The target is a DUF5839 family protein from Marinococcus, possibly just one domain of it. Its binding site is a patch of strands and neighbouring loops, and the binder is a largely helical miniprotein of 86 residues.

The target sequence: MKTNNTIAAYHIFRRDENGAPVLNTNRLYHWNIPKRLREEPIQPGDIVQVPTKKGRRSVLVMKVFREDIEETGREYKKVIKVLERAPETNPQES

The starting design: DEERRARRLQREARELFREIDREIDRIERRIRRERRRGGSRRRIRRLERLREELVNLAVRLREYWGTEQAESVREDFERVVRELDQ

Modelled complex:
Amino acid sequence: MKTNNTIAAYHIFRRDENGAPVLNTNRLYHWNIPKRLREEPIQPGDIVQVPTKKGRRSVLVMKVFREDIEETGREYKKVIKVLERAPETNPQES
Amino acid sequence: DEERRARRLQREARELFREIDREIDRIERRIRRERRRGGSRRRIRRLERLREELVNLAVRLREYWGTEQAESVREDFERVVRELDQ
């Protein structure tokens, strides 16, 4: 099964007065998507919690893709959980 | 009908978000090239400003995700792209 396994995201260092994320835009960083988070796949625009050198941080997902990590040998730390999905305005039928 | 409209708007927002991300990547590559050549600090600062504007558009798009108000974000995005092409 070939699912997306990698995100690229900006760190969020705070929220402004309207609740909008204020980003650290210096660099995109990468994290692995664990299988438990693939049932409801992460999308660009989601905010997720990730481990960093300074502890757990929120990041704004810019890209979701599949990297062939068996060929690259890269080991990214794993996304911890989804914090906020990109907003939806469509009411669900019950 | 309402659900079909929402799905269309969601697809359009996702597409615009990817377009913004691609332009950010292009600007970043251009900034790296300018820095390697010892290029104009004025030109580099202009590119950095435009990059920041694009990132702010991605944030704004998230706020309007899947709504008709996202059109204002597309309009601003296209203005930035035109400025980059000058």

On the binder's first helix, F17 rests against the target's P44, G45 and M62, while D21 and D25 form salt bridges with target K63. On the second, V55 touches target Y10 and T25, and V59 covers target P21 and L23. The binder's R51, R62 and W65 complete the interface.

All structures and binding changes here are computed, and none has been checked by experiment. Each step makes one or more replacements in the template, meaning the best design so far.

What's R51H likely to do to binding? Likely diminish it. On the second helix, R51 hydrogen-bonds to the target's Y10 and the backbone of T25. Histidine is shorter and may not span the same gap, though the variant has no reliable modelled position to confirm this. The template keeps its arginine.

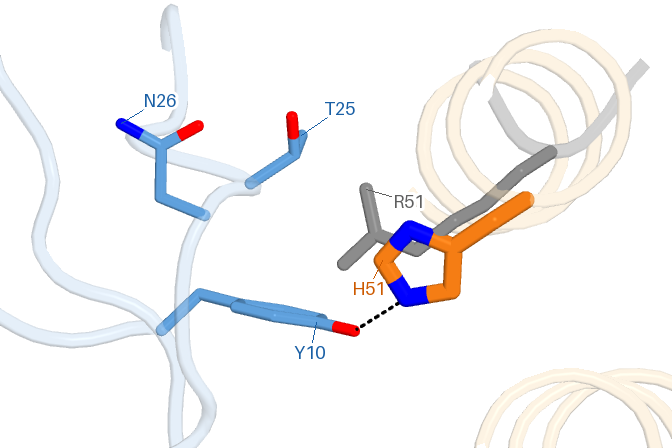
R51H near target Y10, T25 and N26, with the old side chain in gray, the new one in orange and target residues in blue. These views use one predicted model apiece and draw its polar contacts as dashes; a bond that most other predictions lack is treated as absent in the text.

Is the R62Q variant predicted to bind more tightly than the template? No, binding is expected to be weaker. Further along the second helix, R62 forms a salt bridge with target E84, hydrogen-bonds to the backbones of G45 and R85, and leans on I47 and P87. The variant's placement is uncertain, but glutamine has no charge to pair with E84, a plausible reason for the loss. R62 stays.

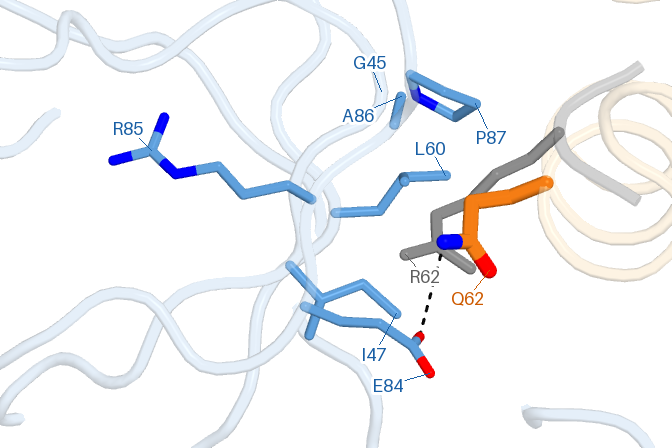
R62Q among target G45, I47, E84, R85 and P87.

How does R62V alter the interaction? The predicted interaction is greatly diminished, so valine is dropped. There is no dependable structure to inspect, but this short, branched side chain can supply neither arginine's salt bridge nor its hydrogen bonds. That may be why it fares worse than glutamine, which is at least polar.

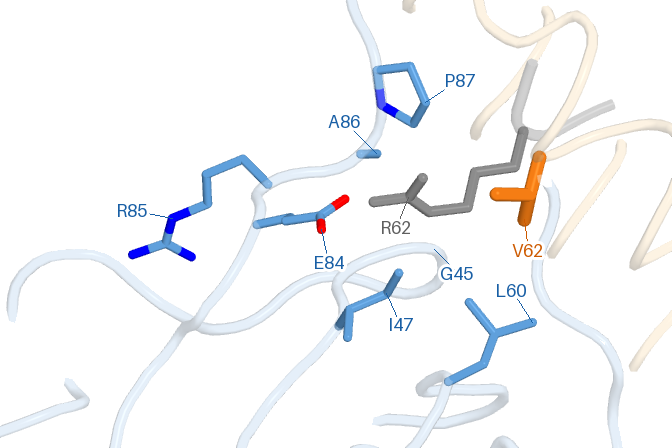
R62V with target G45, I47, L60 and E84 to P87.

Verdict on R51L? Detrimental, by the prediction. Leucine offers hydrocarbon bulk but nothing to replace the hydrogen bonds to target Y10 and T25, and its own contacts are unresolved. Taken with the histidine result, this suggests that the current template benefits from arginine's combination of reach and polarity. R51 remains.

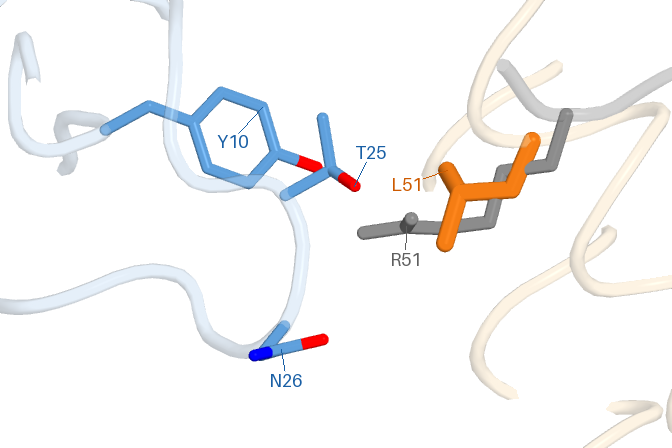
R51L beside target Y10, T25 and N26.

What's F17V+R51I likely to do to binding? Likely diminish it sharply. Valine is probably too small to cover target P44, G45 and M62 as the phenyl ring does, and isoleucine cannot make the hydrogen bonds of R51. With both changed at once and no trustworthy model of the complex, the loss can't be divided between them. Neither is kept.

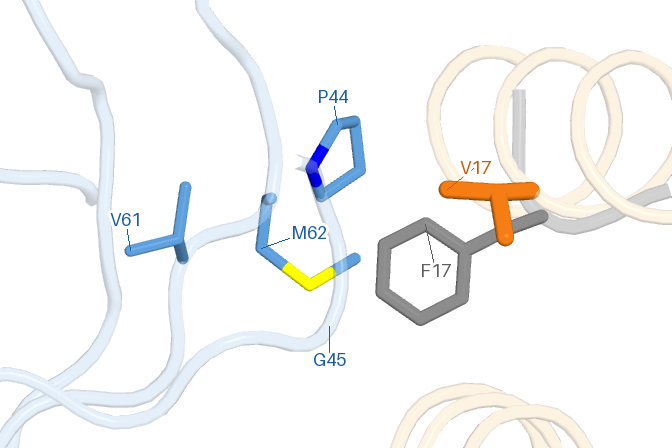
F17V facing target P44, G45, V61 and M62.

Does R14Y+R62L bind more tightly than the template? No, its computed binding is far weaker, and the pair is discarded. R14, on the first helix, only grazes target Q43, whereas R62 holds a whole polar network that leucine cannot reproduce. The earlier replacements make position 62 the likelier cause, but the new contacts are unknown and tyrosine may contribute.

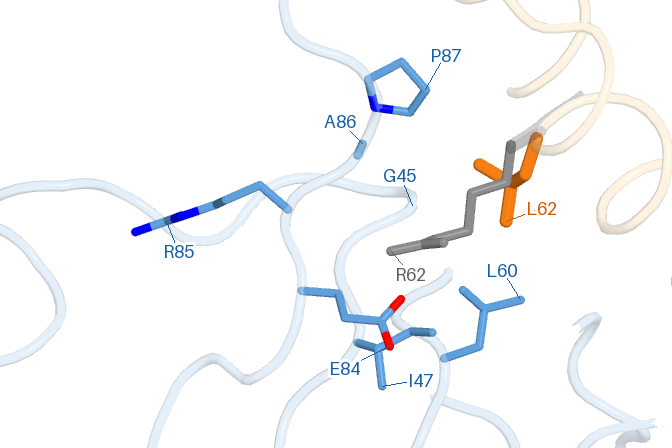
R62L near target G45, I47, E84 and R85.

How does W65M change the interaction? It is predicted to weaken it. W65 sits in a binder loop and lies against the target's A86 and P87. Flat aromatic rings often stack well on proline, and a slim, flexible methionine probably offers less surface, although the variant can't be placed with confidence. The template is still the starting design.

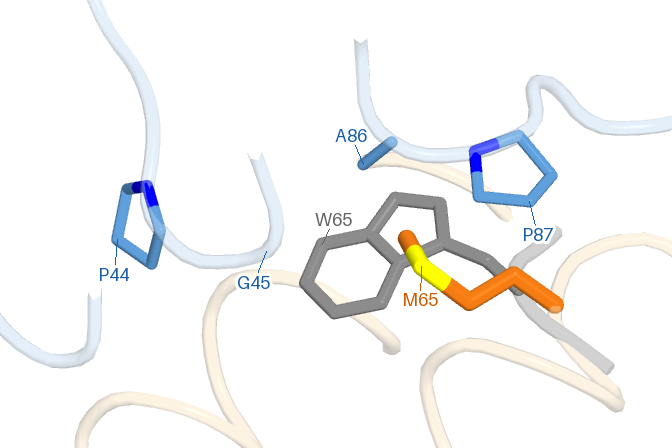
W65M alongside target P44, G45, A86 and P87.

Verdict on E63M? Strongly beneficial in the prediction. E63, on the second helix, has no lasting contact with the target, but methionine settles onto G19, A20 and P21. These small strand residues present a mostly nonpolar surface, which should suit a flexible hydrophobic chain better than a carboxylate.

The interface shifts elsewhere too. Binder R7 now touches target T89, and binder Q10 meets P87 and hydrogen-bonds to the T89 backbone, while R62 lets go of target I47. The E63M design becomes the template.

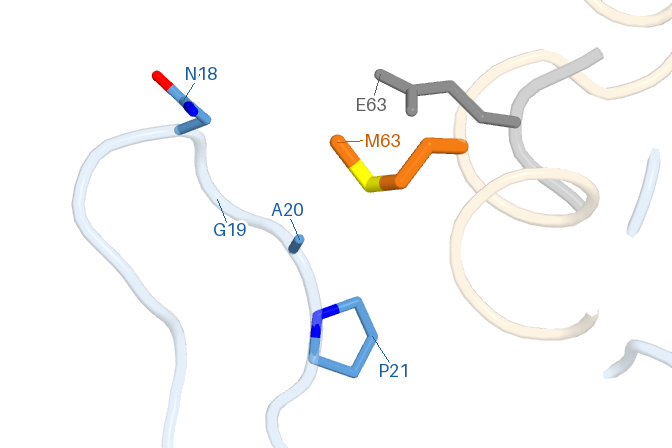
E63M next to target N18, G19, A20 and P21.

What's M63R likely to do to binding? Likely diminish it a great deal. Arginine gives up target G19, A20 and P21 and touches N18 instead. Binder Q10 loses target P87, and R62 trades its packing against G45 and L60 for I47 and a hydrogen bond to the R85 backbone. Since both charges do far worse than methionine, nonpolar character seems to matter more than length alone. M63 stays.

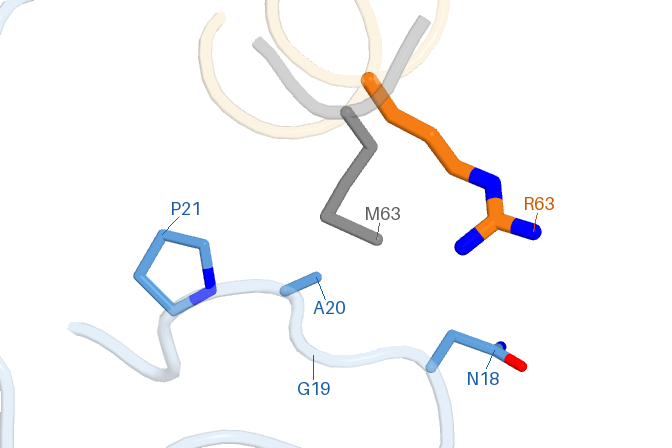
M63R beside the target stretch from N18 to P21.

With M63 in place, does R62Q bind more tightly than the template? No, modelled binding is much weaker. Glutamine keeps the hydrogen bond to the target's G45 backbone and nestles against G45, I47 and L60. However, it loses A86 and both links to E84, the salt bridge and a backbone hydrogen bond. Binder Q10 also loses its bond to T89. Occupying this spot is apparently not enough without engaging E84, and arginine is retained.

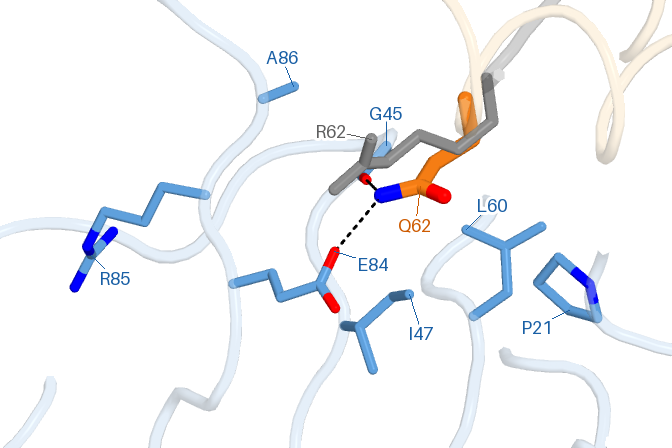
R62Q with target G45, I47, L60, E84 and A86.

How does R7N+R14Y alter the interaction? It leaves the predicted interaction about the same. On the first helix, position 7 exchanges contact with target T89 for a hydrogen bond to the N90 backbone. Position 14 gives up a salt bridge with target E88 to lie against P44, which binder R18 now touches too. The gains and losses may cancel, and the template is unchanged.

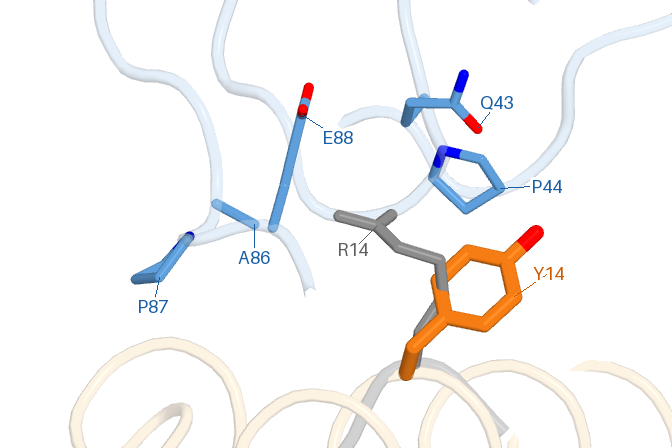
R14Y near target Q43, P44, P87 and E88.

Verdict on Q10I+E52Q? Predicted to be beneficial. On the first helix, isoleucine loses glutamine's hydrogen bond to the target's T89 backbone but lies along P87, E88 and T89. On the second, E52 has no stable contact, whereas Q52 touches target T25 and hydrogen-bonds to it.

A branched nonpolar chain plausibly suits the proline-containing loop, and a neutral amide is a natural partner for threonine. Neither replacement is tested alone, so the credit belongs to the pair, and both enter the template.

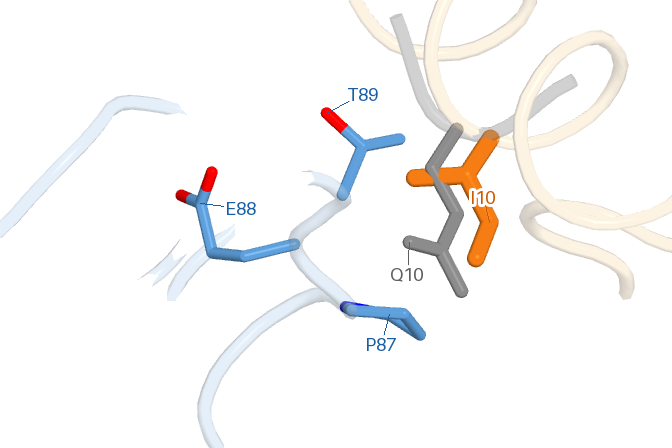
Q10I against target P87, E88 and T89.

What's I27A likely to do to binding? Likely nothing. Neither isoleucine nor alanine makes a persistent target contact from this position on the first helix, so trimming the side chain takes nothing directly from the interface. The template keeps I27.

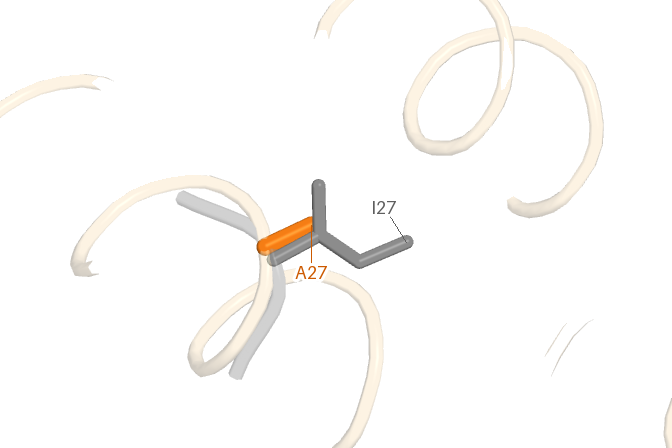
I27A, with no target residue close enough to draw.

Does the R7E variant bind more tightly than the template? No, predicted binding is essentially unchanged. R7 only brushes target T89 here, and glutamate finds no regular partner, so the charge seems unimportant. Binder M63 also loses contact with target G19 and P21, and the contacts don't explain why that carries no clear cost. R7E is not adopted.

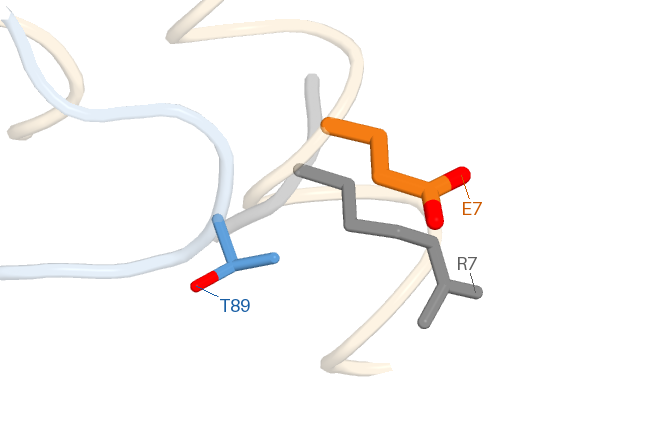
R7E near target T89.

How does R7E+R51H affect the interaction? In the computation, it makes little difference. E7 touches target T89. H51 replaces arginine's hydrogen bond to the T25 backbone with a bond and close contact to target N26, which binder V55 now reaches as well.

R51H is unfavorable in the starting design, so its effect appears to depend on context. Perhaps the improved interface, with Q52 also holding target T25, relies less on R51. The template stays as it is.

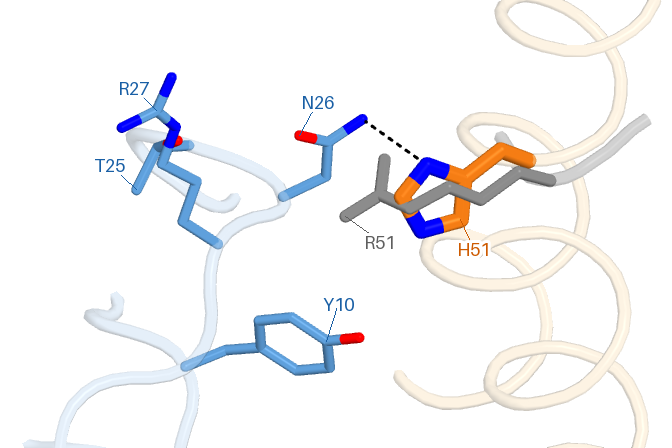
R51H among target Y10, T25, N26 and R27.

Verdict on E3A? Expected to be neutral. Near the beginning of the first helix, neither glutamate nor alanine engages the target consistently, which fits the lack of an effect. The replacement is not carried forward.

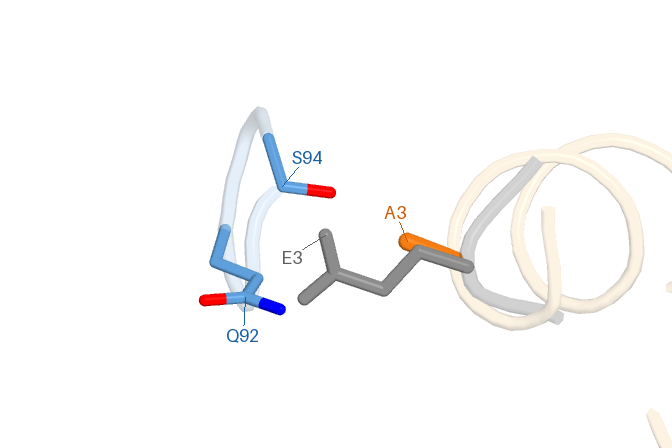
E3A with target Q92 and S94.

The best design overall is Q10I+E52Q+E63M, which is predicted to bind far better than the starting design and has a confidently modelled interface.

Its sequence: DEERRARRLIREARELFREIDREIDRIERRIRRERRRGGSRRRIRRLERLRQELVNLAVRLRMYWGTEQAESVREDFERVVRELDQ

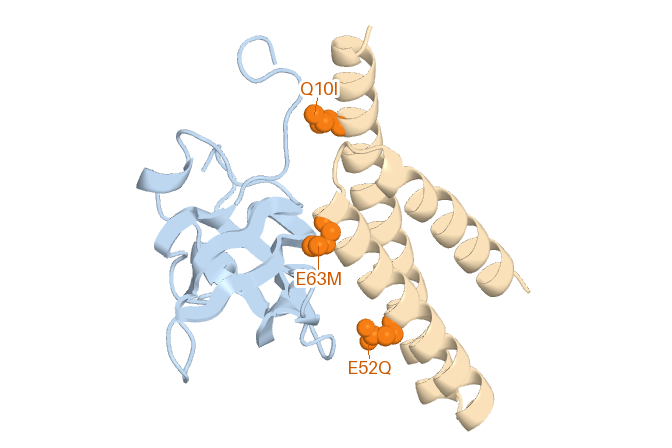
The whole final complex, with the target in pale blue, the binder in pale orange and side chains that differ from the start as orange spheres.

So what does this target want from a binder? Most clearly, the predictions favor arginine at 62, to pair with target E84 and bond to the nearby backbone, and methionine at 63, to cover target G19, A20 and P21. They also favor tryptophan at 65 against target A86 and P87, and the combination of a nonpolar I10 along the target's P87 to T89 loop with a polar Q52 at T25.

The modelled interface further rests on the binder's hydrophobic F17, V55 and V59, and on its acidic D21 and D25 facing target K63, though none of these is tested alone. Arginine is the safer choice at 51, with histidine tolerated in the later context, while the replacements at 3, 7 and 27 change little. What the predictions most discourage is a charged side chain at 63, or a shorter, uncharged one in place of R62.